# Substitutions in a minibinder against NifX

The target was the nitrogen fixation protein NifX from Frankiaceae.

Target sequence: MLKIAFATGDGSAVDQHFGWCRRFDVYEVGPQGYRLYETRELGPAEEDEEDKIASRLAAVTDCAILNVSDIGGTAAAKVIKAQIYPMKVAKGTAIDGLLTKFVDVLAGSPPPWLRKILRAHSPQEAPAWTPATTGSSASDSATSTPTTMGGTA

Starting binder sequence: SDDDEAEKEAIKYYKKFMKYMQFWWKKLVEGEEEGSEEEEEFERMTEEDFDELEKKLVEAFEKLEKKR

Here is the predicted structure of the unmutated complex.
């Protein structure tokens, strides 16, 4: 399982620049599914560049991959030094779409950079995971829709 | 100037790193390959080549910090 962060204003899409980001949604992602781990809100970006990078980095130190709409080179170098790998995605890219694709990549043959990440970021044992059931048509549970939170999701 | 050259080198490695990550993402997720010379290089890069690129990127930006 990997923790993957998404720089987001409202939790639906990646639309925040790393240095100005006020919210990271962190998911645990594996070859069998994903789950929301934590929503992390930050205060306004500090005026000093090093301070705003440090506060954002602190918010994602347990993550392996960081999805942002943009990131400056200095910030990228600092997060990469911490073994956190930034992915720049188009502003407005849907988080649930990215999560599904990460699951598929992890279930297949990961590329060299992801294999390295998997070795370095496996300090946590696989927690309980949920198949991609958040807001999507789930395969097994969609038929019964019992009275669970989120309308039987 | 020395600051300009260090900045150019750091930007070079940053761009290469981000392009490498994006290439693999597009290839695996979208199934897209253009077959360019640069993409062929990325496809042939080993984990060791990726480690070296990462180190060069970090070192280049550390040089910028020292030249302030």

All structures and binding outcomes described here were computed predictions, not laboratory measurements.

## Step 1: glutamate 54 to lysine

This substitution in the binder left predicted affinity essentially unchanged, and the starting design remained the running best. Like glutamate, lysine lay against target Ile80 and Tyr85 and hydrogen-bonded to Gln83 and Tyr85. The salt bridge to target Lys116 disappeared, apparently at little net cost.

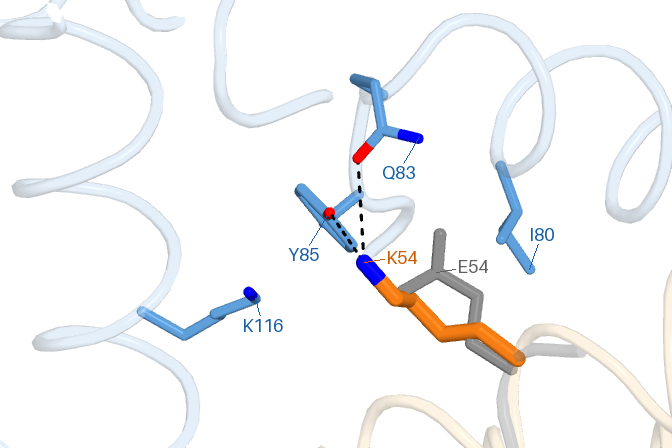
Glutamate 54 (gray, old) to lysine (orange, new), with target Ile80, Gln83, Tyr85 and Lys116 in blue. Only one of the repeated predictions is pictured each time, with dashes for its possible hydrogen bonds; only those that persist from model to model count as bonds in the text.

## Step 2: tyrosine 14 to isoleucine, valine 29 to methionine, glutamate 47 to arginine, glutamate 54 to aspartate

Together these substitutions made the modelled interaction far weaker. The binder shifted, and its Ile14 lacked the tyrosine's hydrogen bond to the backbone of target Ile71. Binder position 47 lost its salt bridges to target Arg115 and Arg119, while the shorter Asp54 reached target Lys116 but no longer Ile80, Gln83 or Tyr85. Any of these losses may have contributed.

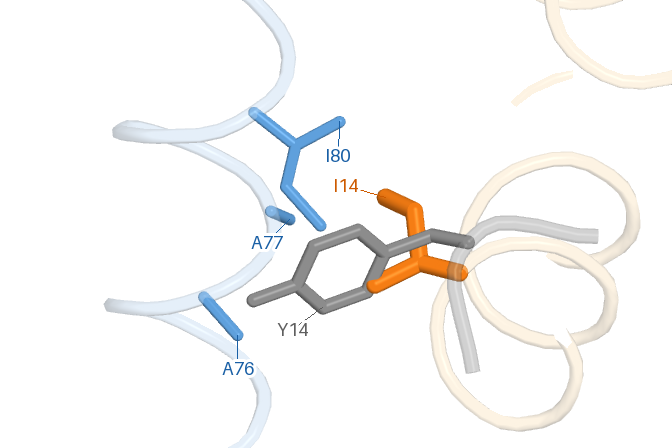
Tyrosine 14 to isoleucine near target Ala76, Ala77 and Ile80, with the old binder overlaid on the new pose.

## Step 3: tyrosine 20 to methionine, tryptophan 25 to methionine, valine 29 to glutamine, phenylalanine 61 to histidine

This variant was inferior to the running best by the score. Binder position 20 let go of target Trp113, and positions 25 and 29 largely withdrew from target Lys101. Binder His61 kept the phenylalanine's contacts and added a hydrogen bond to target Thr74, which evidently did not rescue the combination.

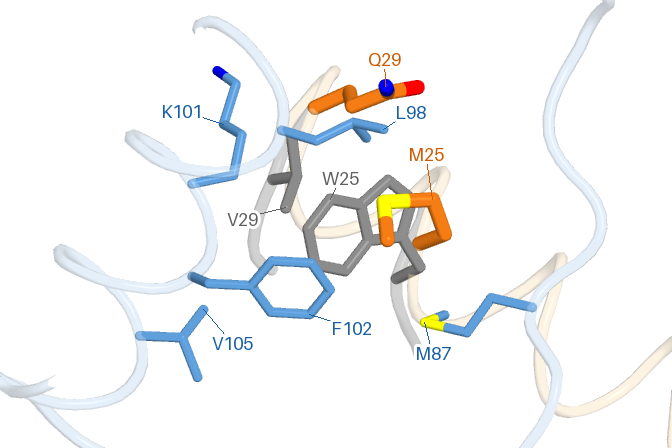
Tryptophan 25 to methionine and valine 29 to glutamine, with target Met87, Leu98, Lys101 and Phe102.

## Step 4: phenylalanine 61 to threonine

Predicted affinity was lower with threonine here. The phenylalanine ring had covered target Gly73, Thr74 and Ala77, whereas threonine reached only Ala77. These small residues probably left a shallow helical surface that suited a broad ring.

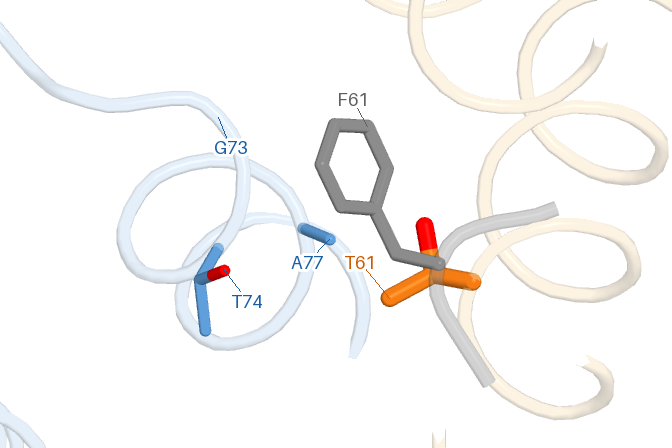
Phenylalanine 61 to threonine, with target Gly73, Thr74 and Ala77.

## Step 5: phenylalanine 17 to lysine, methionine 21 to tryptophan, tryptophan 24 to serine, phenylalanine 61 to glutamine

By the score, this combination was far inferior. The binder could not be placed reliably, so its new contacts were unknown. The original side chains had met a largely nonpolar target surface including Ile80, Tyr85, Met87, Pro112 and Trp113. Exchanging three aromatic residues for polar ones while enlarging a fourth residue plausibly spoiled that fit.

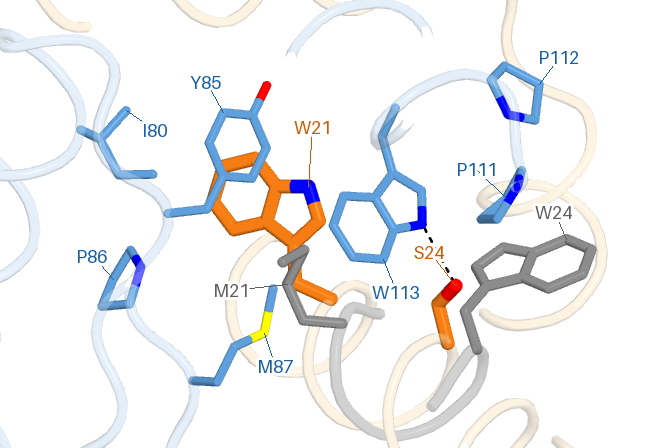
Methionine 21 to tryptophan and tryptophan 24 to serine, with target Met87, Pro111, Pro112 and Trp113.

## Step 6: tyrosine 14 to lysine

The modelled interaction was about as strong as before, and tyrosine was retained. Lysine preserved the hydrogen bond to the backbone of target Ile71 and the contacts with Gly73 and Ala76, though not Gly72. A long hydrogen-bond donor therefore seemed sufficient here.

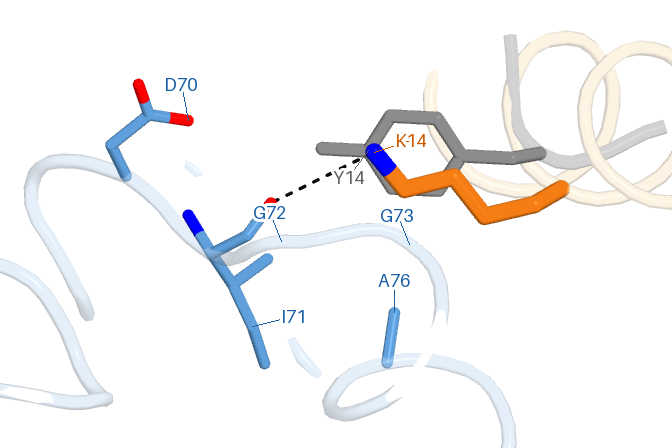
Tyrosine 14 to lysine, with target Ile71, Gly72, Gly73 and Ala76.

## Step 7: glutamate 65 to alanine

Alanine made no appreciable difference to predicted affinity and was not adopted. The glutamate had formed a salt bridge with target Lys78 but also sat near the negative charge of target Glu50. Removing an attraction and a repulsion together may have balanced out.

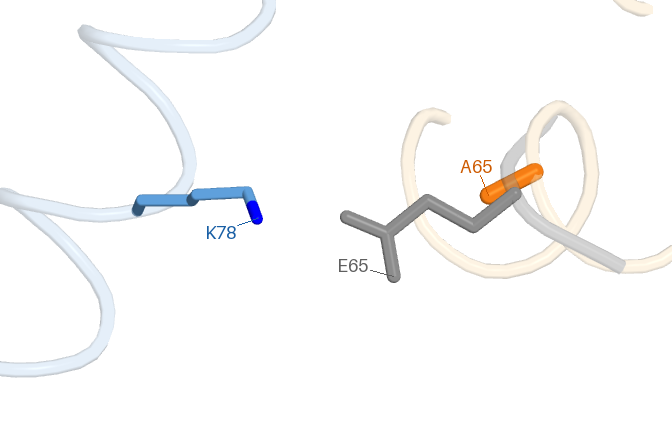
Glutamate 65 to alanine, with target Lys78.

## Step 8: tryptophan 24 to glutamine, leucine 28 to alanine, glutamate 54 to lysine, leucine 57 to phenylalanine

This set was level with the running best by the score and did not replace it. Binder positions 24, 28 and 54 gave up contacts with target Pro111, Val105 and Lys116, respectively. Binder Phe57 rested on target Ala76 and Ala77, on a helix that leucine had only grazed. Individual gains and losses could have masked one another.

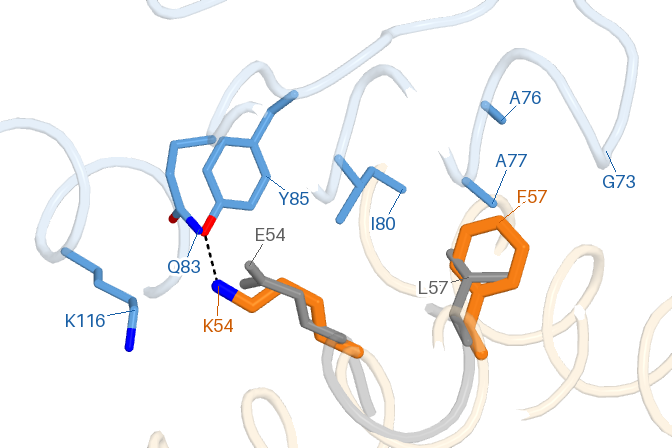
Glutamate 54 to lysine and leucine 57 to phenylalanine, with target Ala76, Ala77, Ile80 and Tyr85.

## Step 9: phenylalanine 17 to tryptophan, phenylalanine 50 to valine, valine 58 to glutamate, glutamate 65 to lysine

The modelled interaction became weaker with these substitutions. Binder Trp17 kept the earlier contacts and Glu58 gained a salt bridge to target Lys81. However, binder Val50 fell short of target Tyr85 and Trp113, and binder Lys65 faced the like charge of target Lys78. Lost aromatic packing and repulsion were both plausible causes.

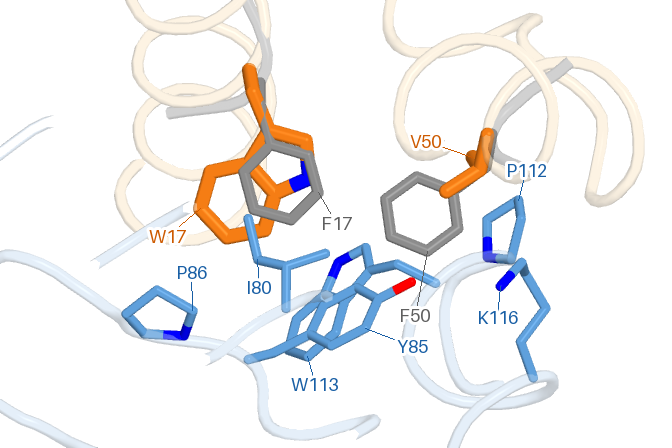
Phenylalanine 17 to tryptophan and phenylalanine 50 to valine, with target Ile80, Tyr85, Trp113 and Lys116.

## Step 10: methionine 18 to glutamine, glutamine 22 to glutamate, glycine 35 to glutamate, glutamate 40 to isoleucine

Predicted affinity held steady, and none of the four was kept. Binder positions 18 and 22 loosened their contact with target Lys88, while positions 35 and 40 had no lasting target contact before or after. The substitutions appeared to lie at or beyond the rim of the interface.

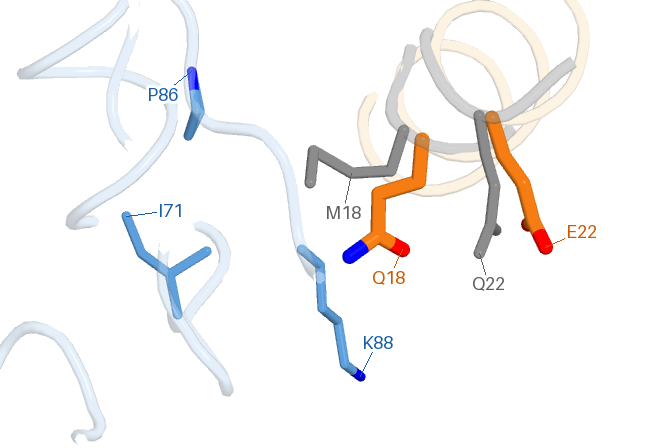
Methionine 18 to glutamine and glutamine 22 to glutamate, with target Ile71, Pro86 and Lys88.

## Step 11: valine 58 to isoleucine

The isoleucine variant was comparable by the score, leaving the starting design as the running best. Both branched side chains leaned on target Lys81, and the extra carbon found no new partner.

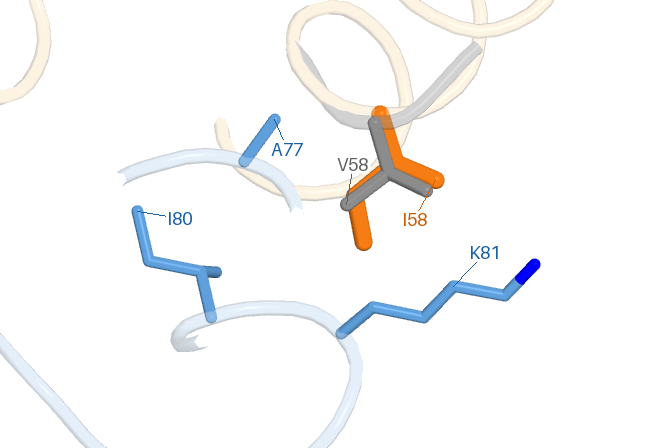
Valine 58 to isoleucine, with target Ala77, Ile80 and Lys81.

## Step 12: leucine 28 to alanine

Predicted affinity was higher with alanine, and this design became the running best. Leucine had touched target Val105 and Pro111, whereas alanine here touched only Pro111. Although some neighboring contacts lapsed, binder Trp25 now reached target Val105, and binder Met21 gained contact with target Tyr85 and a backbone hydrogen bond to Trp113. The smaller side chain may have let the first helix settle more favorably, a benefit perhaps offset by the other substitutions in step 8.

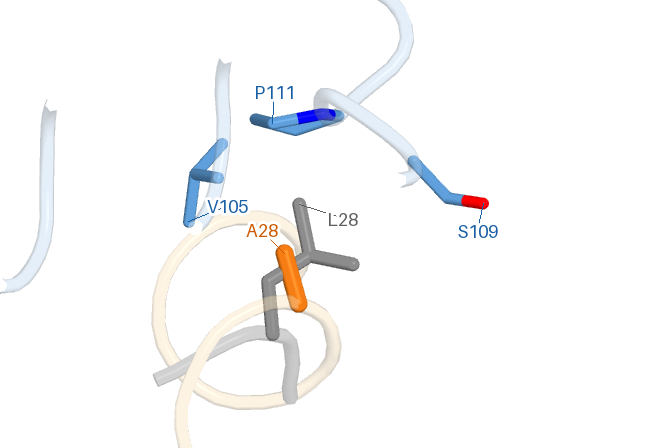
Leucine 28 to alanine, with target Val105, Ser109 and Pro111.

## Step 13: tyrosine 14 to methionine, methionine 21 to leucine, tryptophan 25 to methionine, glutamate 62 to tryptophan

Relative to the new running best, the modelled interaction was much weaker. Binder positions 14 and 21 lost their hydrogen bonds to target Ile71 and Trp113, respectively. Binder Met25 did not reach target Val105, and binder Trp62 merely brushed target Lys81, where glutamate had formed a salt bridge. The separate costs could not be distinguished.

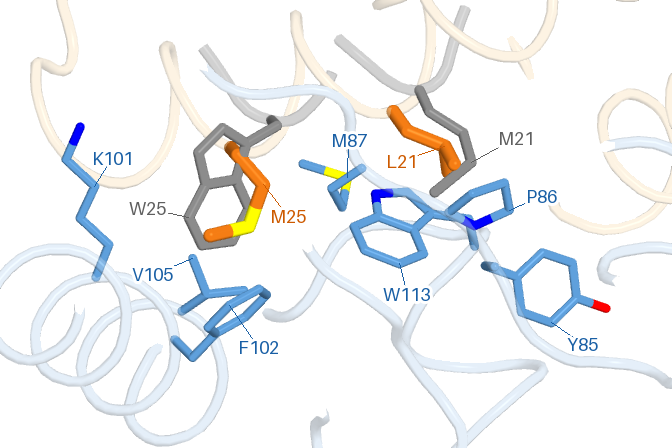
Tryptophan 25 to methionine and methionine 21 to leucine, with target Tyr85, Met87, Val105 and Trp113.

## Step 14: aspartate 2 to serine, phenylalanine 17 to tyrosine, lysine 26 to arginine, glutamate 54 to lysine

This design was superior by the score, and all four substitutions joined Ala28 in the running best. Binder Tyr17 stayed against target Ile80 and added a hydrogen bond to the backbone of Pro86. Binder positions 2 and 26 made no persistent target contact, and Lys54, still against target Ile80 and Tyr85, had been neutral in step 1. The tyrosine hydroxyl was thus a plausible contributor, but it was never tested alone.

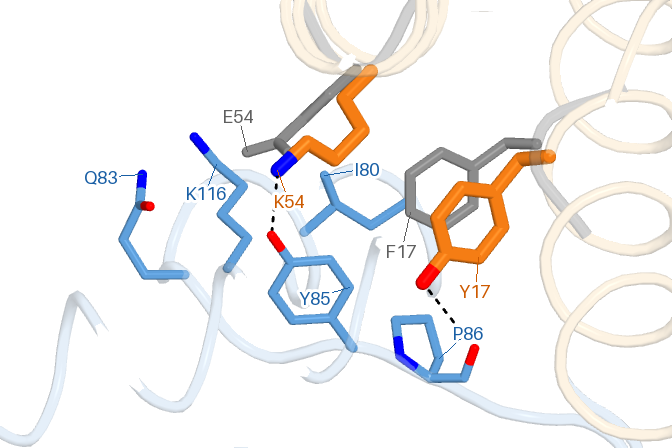
Glutamate 54 to lysine and phenylalanine 17 to tyrosine, with target Ile80, Tyr85 and Pro86.

## Step 15: methionine 18 to tyrosine, tryptophan 25 to arginine, glutamate 47 to aspartate, phenylalanine 61 to leucine

Predicted affinity was far lower for this variant. No dependable arrangement of the complex emerged, so only the old contacts offered clues. Binder Trp25 had sat among target Met87, Lys101, Phe102, Val105 and Trp113, a mostly hydrophobic pocket probably ill suited to arginine. The other substitutions may also have mattered.

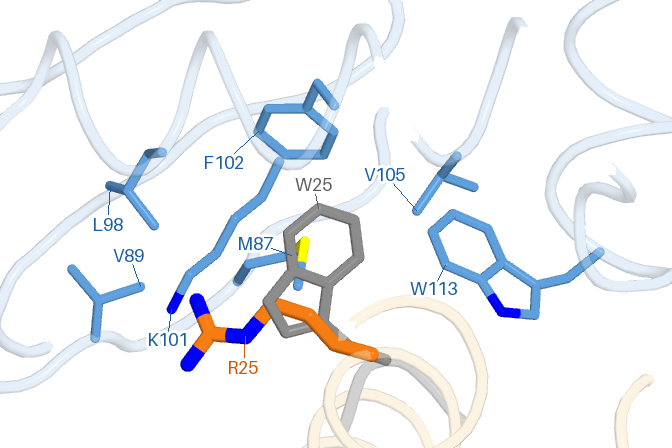
Tryptophan 25 to arginine, with target Met87, Lys101, Phe102, Val105 and Trp113.

## Step 16: tryptophan 25 to valine

This substitution alone made the modelled interaction far weaker. Valine kept contact with target Met87 but lost Lys101, Phe102, Val105 and Trp113, and the backbone hydrogen bond between binder Met21 and target Trp113 also vanished. The pocket apparently required bulk as well as hydrophobicity.

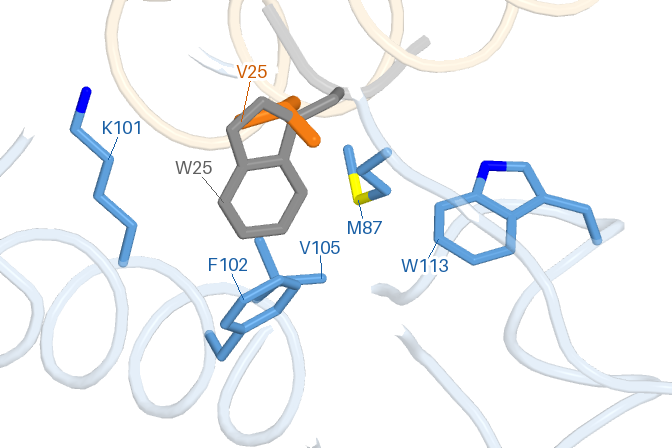
Tryptophan 25 to valine, with target Met87, Lys101, Phe102, Val105 and Trp113.

## Step 17: alanine 28 to serine

Serine was about equal by the score, so alanine stayed. In the running best, alanine touched target Val105 and Pro111, while serine touched only Pro111. Together with step 12, this suggested that small size mattered more here than polarity.

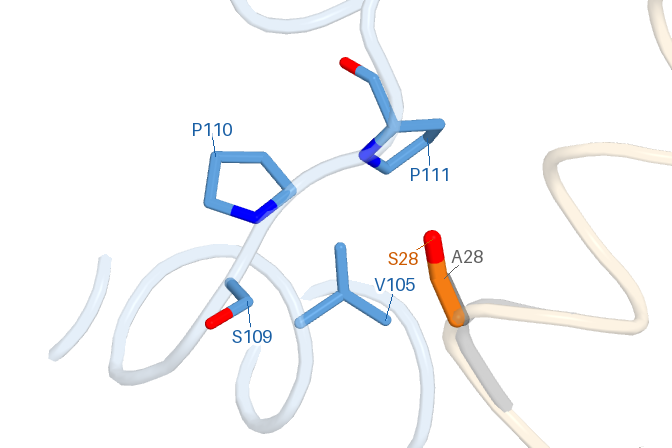
Alanine 28 to serine, with target Val105, Ser109, Pro110 and Pro111.

## The final design and the target's preferences

The overall best was the design from step 14, which differed from the start by Ser2, Tyr17, Arg26, Ala28 and Lys54. Its predicted affinity was far higher than that of the starting design, and its interface was modelled with confidence.

Final binder sequence: SSDDEAEKEAIKYYKKYMKYMQFWWRKAVEGEEEGSEEEEEFERMTEEDFDELKKKLVEAFEKLEKKR

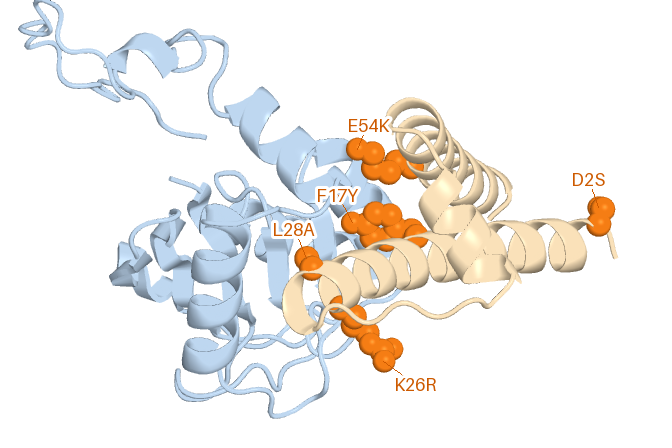
The final complex, with the target pale blue, the binder pale orange and side chains that differ from the start as orange spheres.

The predictions favored a largely aromatic face on the binder's first and third helices. Single substitutions gave the clearest support for tryptophan at 25, in the pocket around target Met87, Phe102 and Trp113, for a broad ring at 61 over target Gly73, Thr74 and Ala77, and for a small residue at 28 beside target Pro111.

Less directly, combined substitutions pointed to hydrogen-bond donors for the target backbone, namely tyrosine or lysine at binder position 14 and tyrosine at 17. They were also consistent with keeping binder Met21 and Phe50 against target Tyr85 and Trp113, and glutamates at 47 and 62 opposite target Arg119 and Lys81. Binder position 54 accepted a long side chain of either charge, and positions 18, 58 and 65 tolerated glutamine, isoleucine and alanine, respectively.

The predictions disfavored shrinking binder positions 25 or 61 and keeping a bulky leucine at 28. They also disfavored combinations that stripped several aromatic residues from the interface or placed positive charges at 47 or 65, opposite basic target residues.